# Tuning a nanobody against a Hyphomicrobiales mobilization protein

A lone tryptophan sits on a helix of the target, a mobilization protein from Hyphomicrobiales, in a site that mixes hydrophobic and charged side chains. All structures and binding outcomes here are computed predictions, and none comes from an assay.

The target sequence: MARMSAKQRADQQVVRQKDLRDRMRDKRRPSRDDIARLLLWQIITGVSENRADRRKVLDRLRDEIVEGLERQGFDGRESEDAFEELVTKYEKGPYPFRPKRHLQKDAGGSGME

The starting nanobody: QVQLQESGGGLEQPGGSLRLSCATSGVTSRSLMLGWYRQAPGKQRELVATFIMGFITYYADFVEGRFTISRDNAKNTVYLQMNGLRPEDTAVYYCHARIRFSPGEKPRDYWGQGTQVTVSS

This is the structural model for those sequences.
């Protein structure tokens, strides 16, 4: 019992990560990704209402973002496709961010097992 | 209150230059777009150049490197430097801002009164 195997250390790391997520959920704290997604939505949906101008502005924004991703080592075509999928996703519906179900608590519920 | 007031238009010869100014008030540093549109008689208003999110610049293809958008935050002023003017640049030029004031609200467009640019044929 003096030393843990690599597998035992990996298993302990998995448990620690779950415990962190549980604490952040209980505090109702957003992740960096939650904040980033909201900002991205605001930018993509917020530029110009005119369809032709909107496309040109989004193309310019896409090119700027893709250049940065390529400097990080991401594939250019995959980066362009990922950006355009987000544009399509955000253009086709109402506000896309539903309340997080793991953050919703029942009225009057204390409910820990 | 958002207010945009253009100046600097006028009459020029082909190949000449003009510098348009737009004094802004009520425009926060968080504007989604801040820049210039133009409208020639009988045509739809078209985007010329704009800042996106305050720092990324966009230029329409017809600008062809002849115009430069810039700003002076201390003076709350955005500029359009127009070089190599052509008769087809003749239009009323409008300062434009697009601003989202609150999360969940639709952004709003604001326009100046316009300044006439005329390039003799």
């Amino acid at each position: 019992m003096a030393r843990m195997s690599a597998k035992q250390r990996a298993d302990q790391q998995v448990v620690r990560q779950k415990d962190l997520r549980d604490r952040m959920r209980d505090k109702r704290r957003p992740s960096r990704d939650d904040i980033a997604r909201l900002l991205l939505w605001q930018i993509i949906t917020g530029v110009s209402e005119n369809r032709a101008d909107r496309r040109k502005v989004l193309d310019r924004l896409r090119d700027e973002i893709v250049e940065g991703l390529e400097r990080q080592g991401f594939d250019g075509r995959e980066s362009e496709d990922a950006f355009e999928e987000l544009v399509t996703k955000y253009e086709k519906g109402p506000y896309p961010f539903r309340p997080k179900r793991h953050l919703q608590k029942d009225a009057g519920g204390s409910g820990m097992e | 209150q958002v207010q945009l007031q253009e100046s600097g238009g006028g009459l020029e010869q082909p190949g000449g230059s003009l510098r348009l100014s737009c004094a802004t008030s009520g425009v926060t540093s968080r504007s989604l777009m801040l820049g210039w549109y133009r409208q020639a008689p009988g045509k739809q208003r078209e985007l010329v150049a704009t800042f996106i999110m305050g720092f990324i610049t966009y230029y329409a293809d017809f600008v062809e490197g002849r115009f430069t958008i810039s700003r002076d935050n201390a003076k709350n002023t955005v500029y359009l430097q127009m070089n190599g003017l052509r008769p087809e640049d003749t239009a009323v030029y409008y300062c434009h801002a697009r601003i989202r004031f609150s999360p969940g609200e639709k952004p709003r467009d604001y326009w100046g009164q316009g300044t006439q640019v005329t390039v003799s044929s």

Numbering is sequential along each chain, with no antibody scheme. Each step makes replacements in the binder's parent sequence, the best design so far.

## I52V/I56L/P107I

Is I52V/I56L/P107I predicted to bind more tightly or more loosely than the parent sequence? More loosely, so it is dropped. In the parent's CDR2, I52 rests against target V57 and R60, and I56 against target R60 and E64, while P107 in CDR3 covers target G46. The variant cannot be placed reliably. Shape may matter as well as hydrophobicity, but no single replacement can be blamed.

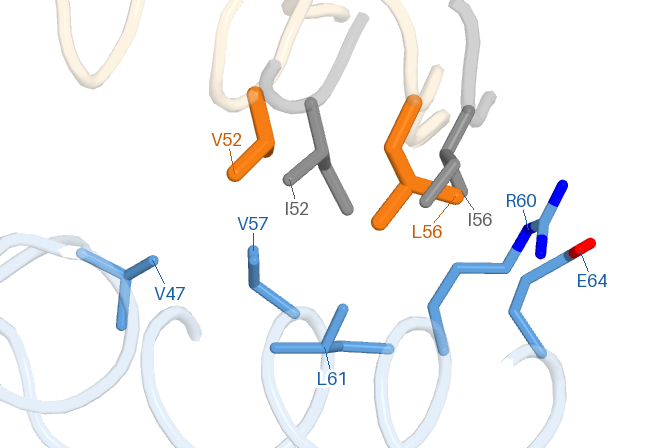
I56L and I52V near target V57, R60 and E64, with old side chains gray, new ones orange and target residues blue. Each close-up shows one of several predicted models, with close polar atoms joined by dashes; some don't hold up in repeat predictions, and the text doesn't count them.

## I56E

In what direction, if any, does I56E move predicted binding? Downward, and the parent stays. Glutamate could in principle pair with target R60, but no dependable pose emerges. Lost hydrophobic packing or repulsion from target E64 may be responsible.

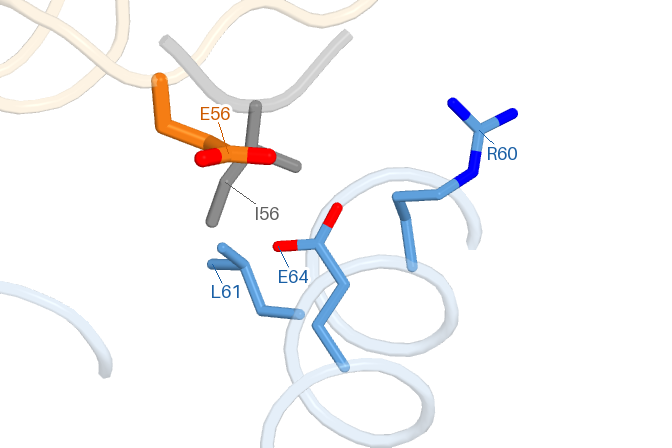
I56E beside target R60, L61 and E64.

## M33E/I52L/R98M

Does M33E/I52L/R98M retain less predicted affinity than the parent sequence? Yes, and it is set aside. M33 in CDR1 lies against target V47 and S48, and R98 in CDR3 hydrogen-bonds to the backbone of target G46. Methionine cannot donate that bond, but with I52 also changed and the pose uncertain, the cause stays open.

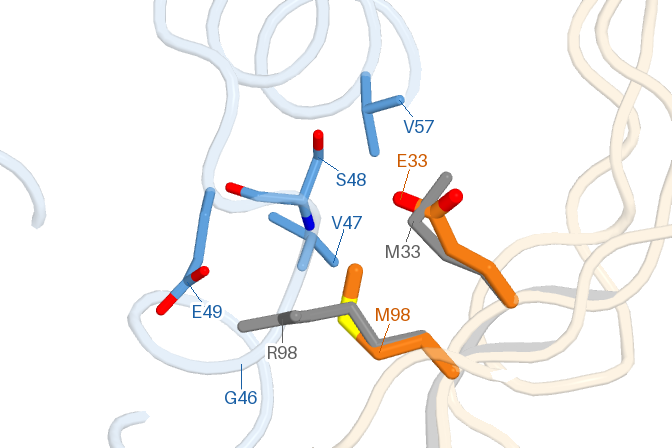
R98M and M33E, laid onto the earlier pose, near target G46, V47 and S48.

## T57I/P103V/G104D

Is T57I/P103V/G104D expected to bind more tightly or more loosely? More tightly, and it becomes the parent sequence. In CDR3, P103 only grazes target Q42, whereas valine settles against target W41 and Y95. D104 brushes that same tyrosine. Binder position 57 loses its backbone hydrogen bond to target R60, and framework Y37 its bond to target D53. The new packing on aromatic rings plausibly outweighs these losses, though valine's share is not isolated.

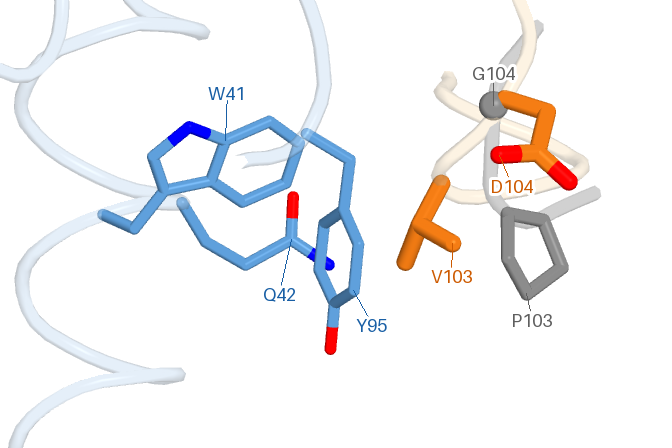
P103V and G104D near target W41, Q42 and Y95, with the old binder laid onto the new pose.

## I56V/Y59R/D109L

Which way does I56V/Y59R/D109L move computed binding? Sharply downward, so the parent stands. In the parent, I56 skims target I43 and L61, Y59 makes a backbone hydrogen bond to target R60, and D109 sits near target E49. The variant has no trustworthy pose, so repulsion between the new arginine and target R60 is only one possibility.

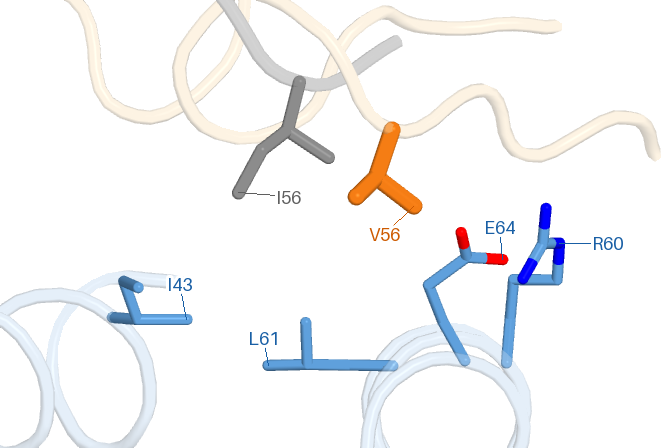
I56V among target I43, R60, L61 and E64.

## V103L

Does V103L retain less modelled affinity? No, about the same, and valine stays. Leucine keeps the contact with target Y95 and trades target W41 for L38, suggesting that this patch accepts either branched hydrophobic side chain.

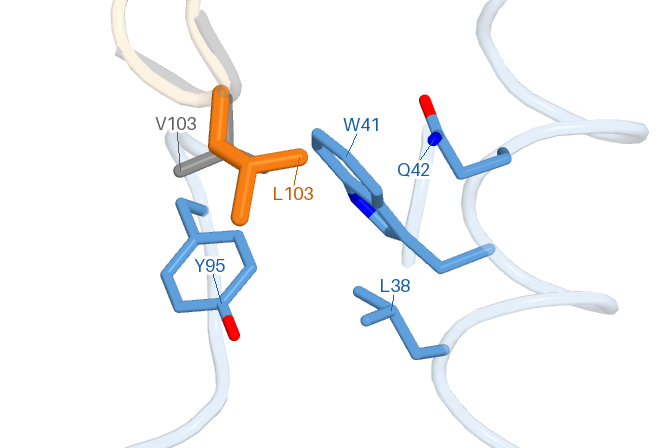
V103L near target L38, W41, Q42 and Y95.

## M53L/F101W

Is M53L/F101W predicted to hold the target more tightly or more loosely? More tightly, and both replacements carry forward. In CDR2, M53 touches target L39, Q42 and I43, while leucine keeps only I43. Position 101 in CDR3 makes no lasting contact before or after. The pose shifts, however: binder M33 meets target R51, and binder Y37 hydrogen-bonds to target R51 and D53. The gain may come from this repositioning, which cannot be assigned to either replacement alone.

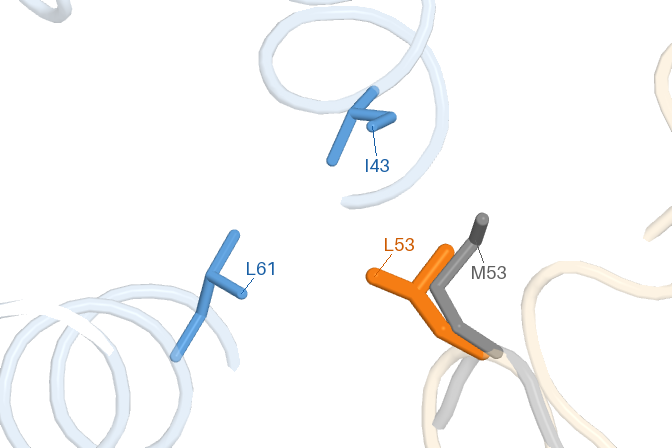
M53L near target I43 and L61, with the old binder laid onto the new pose.

## L32Q/I52F/R98S

Where does L32Q/I52F/R98S send predicted binding? Far downward, and it is discarded. The parent's L32 leans on target G46, I52 on target V57 and R60, and R98 bonds to the backbone of target G46 and E49. Serine is probably too short for those bonds, and phenylalanine may crowd its neighbors, but there is no reliable pose to check.

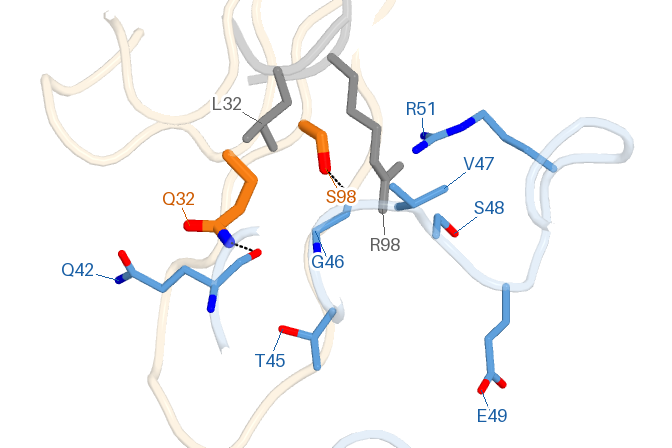
R98S and L32Q near target G46, E49 and R51.

## L53G/P107E/D109T

Does L53G/P107E/D109T retain less computed affinity? Yes, so the parent remains. Glycine gives up the packing on target I43, and threonine loses the salt bridge that D109 now makes with target R51. E107 still reaches target G46. Binder M33 and Y37 also let go of target R51, so several losses may contribute.

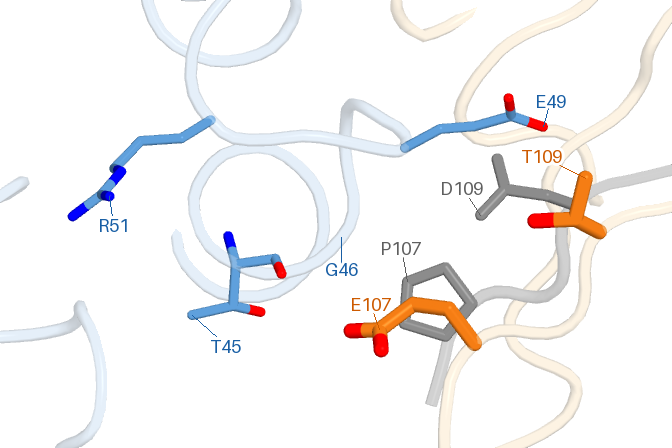
P107E and D109T near target G46, E49 and R51.

## R108E

Is R108E modelled to bind more tightly or more loosely? More loosely, and arginine stays. Neither side chain steadily touches the target from this CDR3 position. Yet the pose shifts, and binder Y37 loses its bonds to target R51 and D53, so the charge reversal seems to act indirectly.

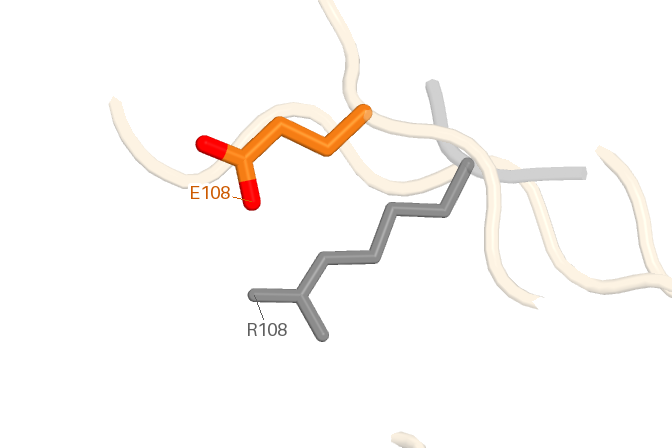
R108E, with no target residue close enough to draw.

## F55Y/Y58R

In what direction does F55Y/Y58R move expected binding? Steeply downward, leaving the parent in place. In CDR2, F55 lies against target E64, and Y58 against target K56 and R60. Arginine would bring positive charge to that positive pair, a plausible penalty, although the pose is unresolved and F55Y may contribute.

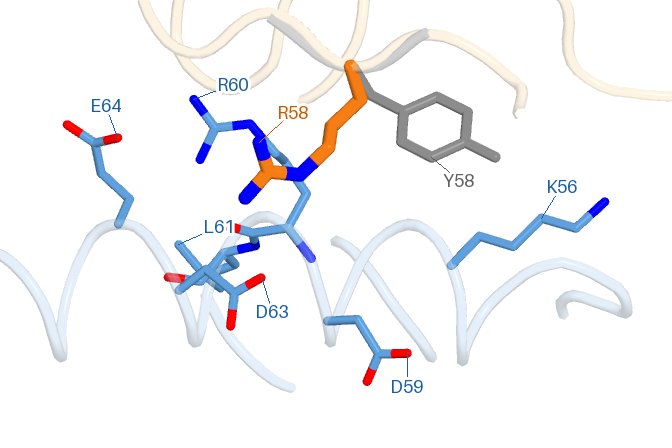
Y58R, laid onto the earlier pose, near target K56, R60 and E64.

## H96E

Does H96E retain less predicted affinity? No, it holds more and becomes the parent sequence. Histidine at the base of CDR3 hardly reaches target R51, whereas glutamate forms a salt bridge with it. That charge pairing likely explains the gain, perhaps helped by a hydrogen bond gained between binder R100 and the backbone of target Q42.

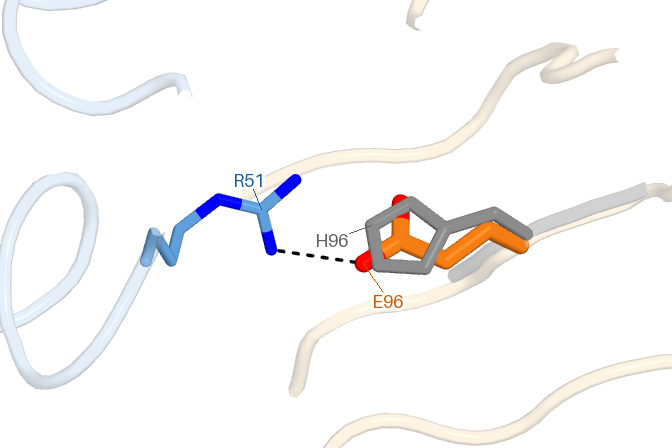
H96E beside target R51.

## L53M/E96D/R100L

Is predicted binding tighter or looser with L53M/E96D/R100L? Much looser, so none is kept. Methionine still meets target I43, and aspartate still pairs with target R51. R100, however, lies on target W41 and hydrogen-bonds to target T45 and the Q42 backbone, while leucine merely rests on that glutamine. This makes R100L the likeliest cause.

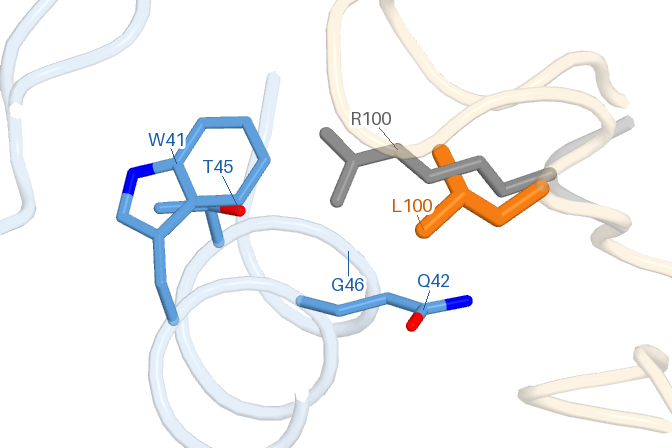
R100L near target W41, Q42 and T45.

## E105R

Which way, if any, does E105R move modelled binding? It stays about level, and the parent is retained. This CDR3 position has no stable target contact with either charge, which may explain its tolerance.

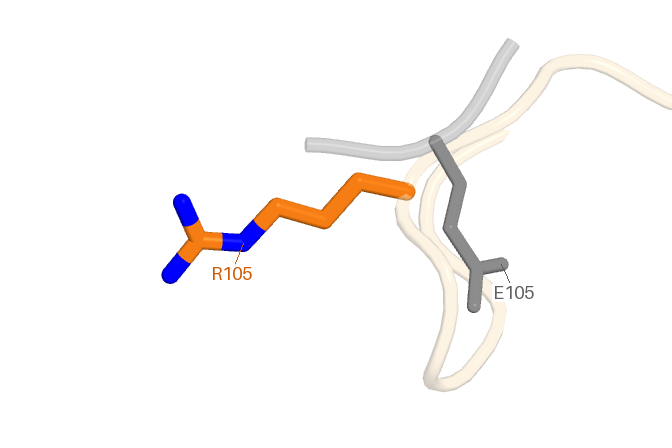
E105R, with no target residue within drawing range.

## T28V/S31A/I99V

Does T28V/S31A/I99V retain less expected affinity? No, roughly the same, and the parent is unchanged. Positions 28 and 31 in CDR1 and 99 in CDR3 make no persistent target contact before or after, so these modest changes presumably have little to disturb.

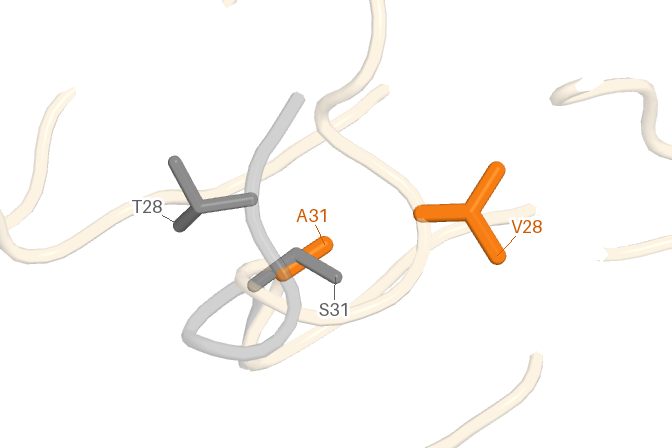
T28V and S31A, with the old binder laid onto the new pose and no target residue near enough to draw.

## L53V/Y58F/R98M

Is L53V/Y58F/R98M computed to bind more tightly or more loosely? Far more loosely, and it is dropped. Valine keeps the contact with target I43, and phenylalanine those with target K56 and R60. Methionine touches target G46 but loses arginine's bonds to the backbone of target G46 and E49, which points to R98M without proving it responsible.

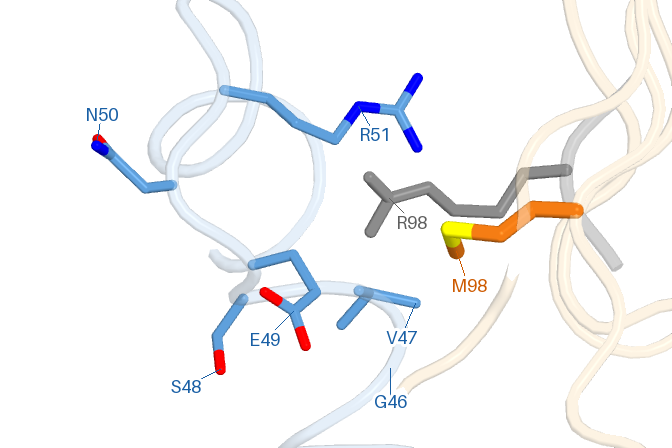
R98M near target G46, E49 and R51.

## M33V/R98Y/D109T

In what direction does M33V/R98Y/D109T move predicted binding? Far downward, so the parent holds. Valine keeps target R51 but loses V57. Tyrosine bonds to the backbone of target G46 but not E49, and threonine forfeits the salt bridge to target R51. Binder R100 also loses its bond to target Q42. The thinner polar network probably accounts for much of the drop.

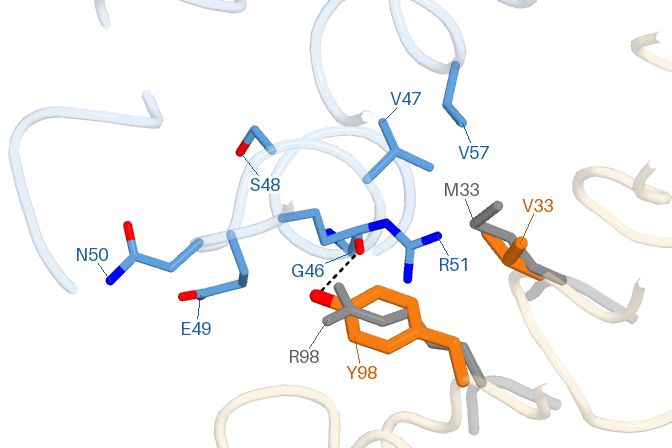
R98Y and M33V near target G46, E49, R51 and V57.

## The resulting design

The best design carries M53L/T57I/H96E/F101W/P103V/G104D. It is predicted to bind far better than the start, with moderate confidence in the modelled interface.

Its sequence: QVQLQESGGGLEQPGGSLRLSCATSGVTSRSLMLGWYRQAPGKQRELVATFILGFIIYYADFVEGRFTISRDNAKNTVYLQMNGLRPEDTAVYYCEARIRWSVDEKPRDYWGQGTQVTVSS

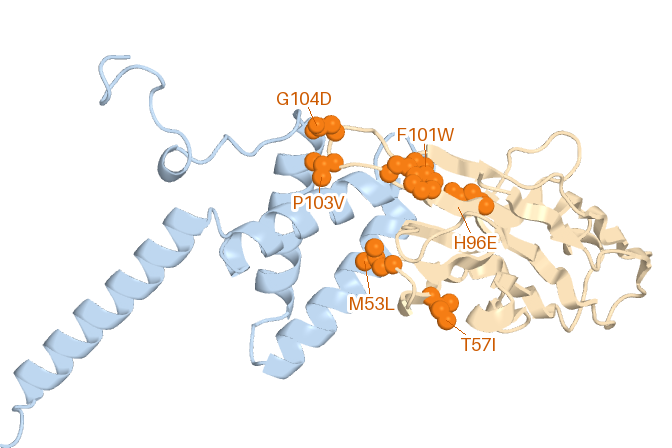
The whole final complex, with the target pale blue, the binder pale orange and side chains that differ from the start as orange spheres.

## What this target wants from a binder

The predictions favor acidic side chains at binder positions 96 and 109 to pair with target R51, supported by packing from M33 and hydrogen bonds from Y37. Of these, only E96 has its benefit isolated. They also favor arginines at binder positions 98 and 100, long hydrogen-bond donors that reach the target backbone at Q42, G46 and E49.

Around this polar network, the models favor close packing: valine or leucine at 103 against target Y95, leucine at 53 against target I43, isoleucines at 52 and 56 along target R60, and an aromatic ring at 58 across target K56 and R60.

They disfavor glutamate at binder position 56 and at 108, even though the latter makes no steady contact. On the less direct evidence of combined replacements, they also argue against replacing binder I52, R98, R100 or D109, or putting a positive charge at 58.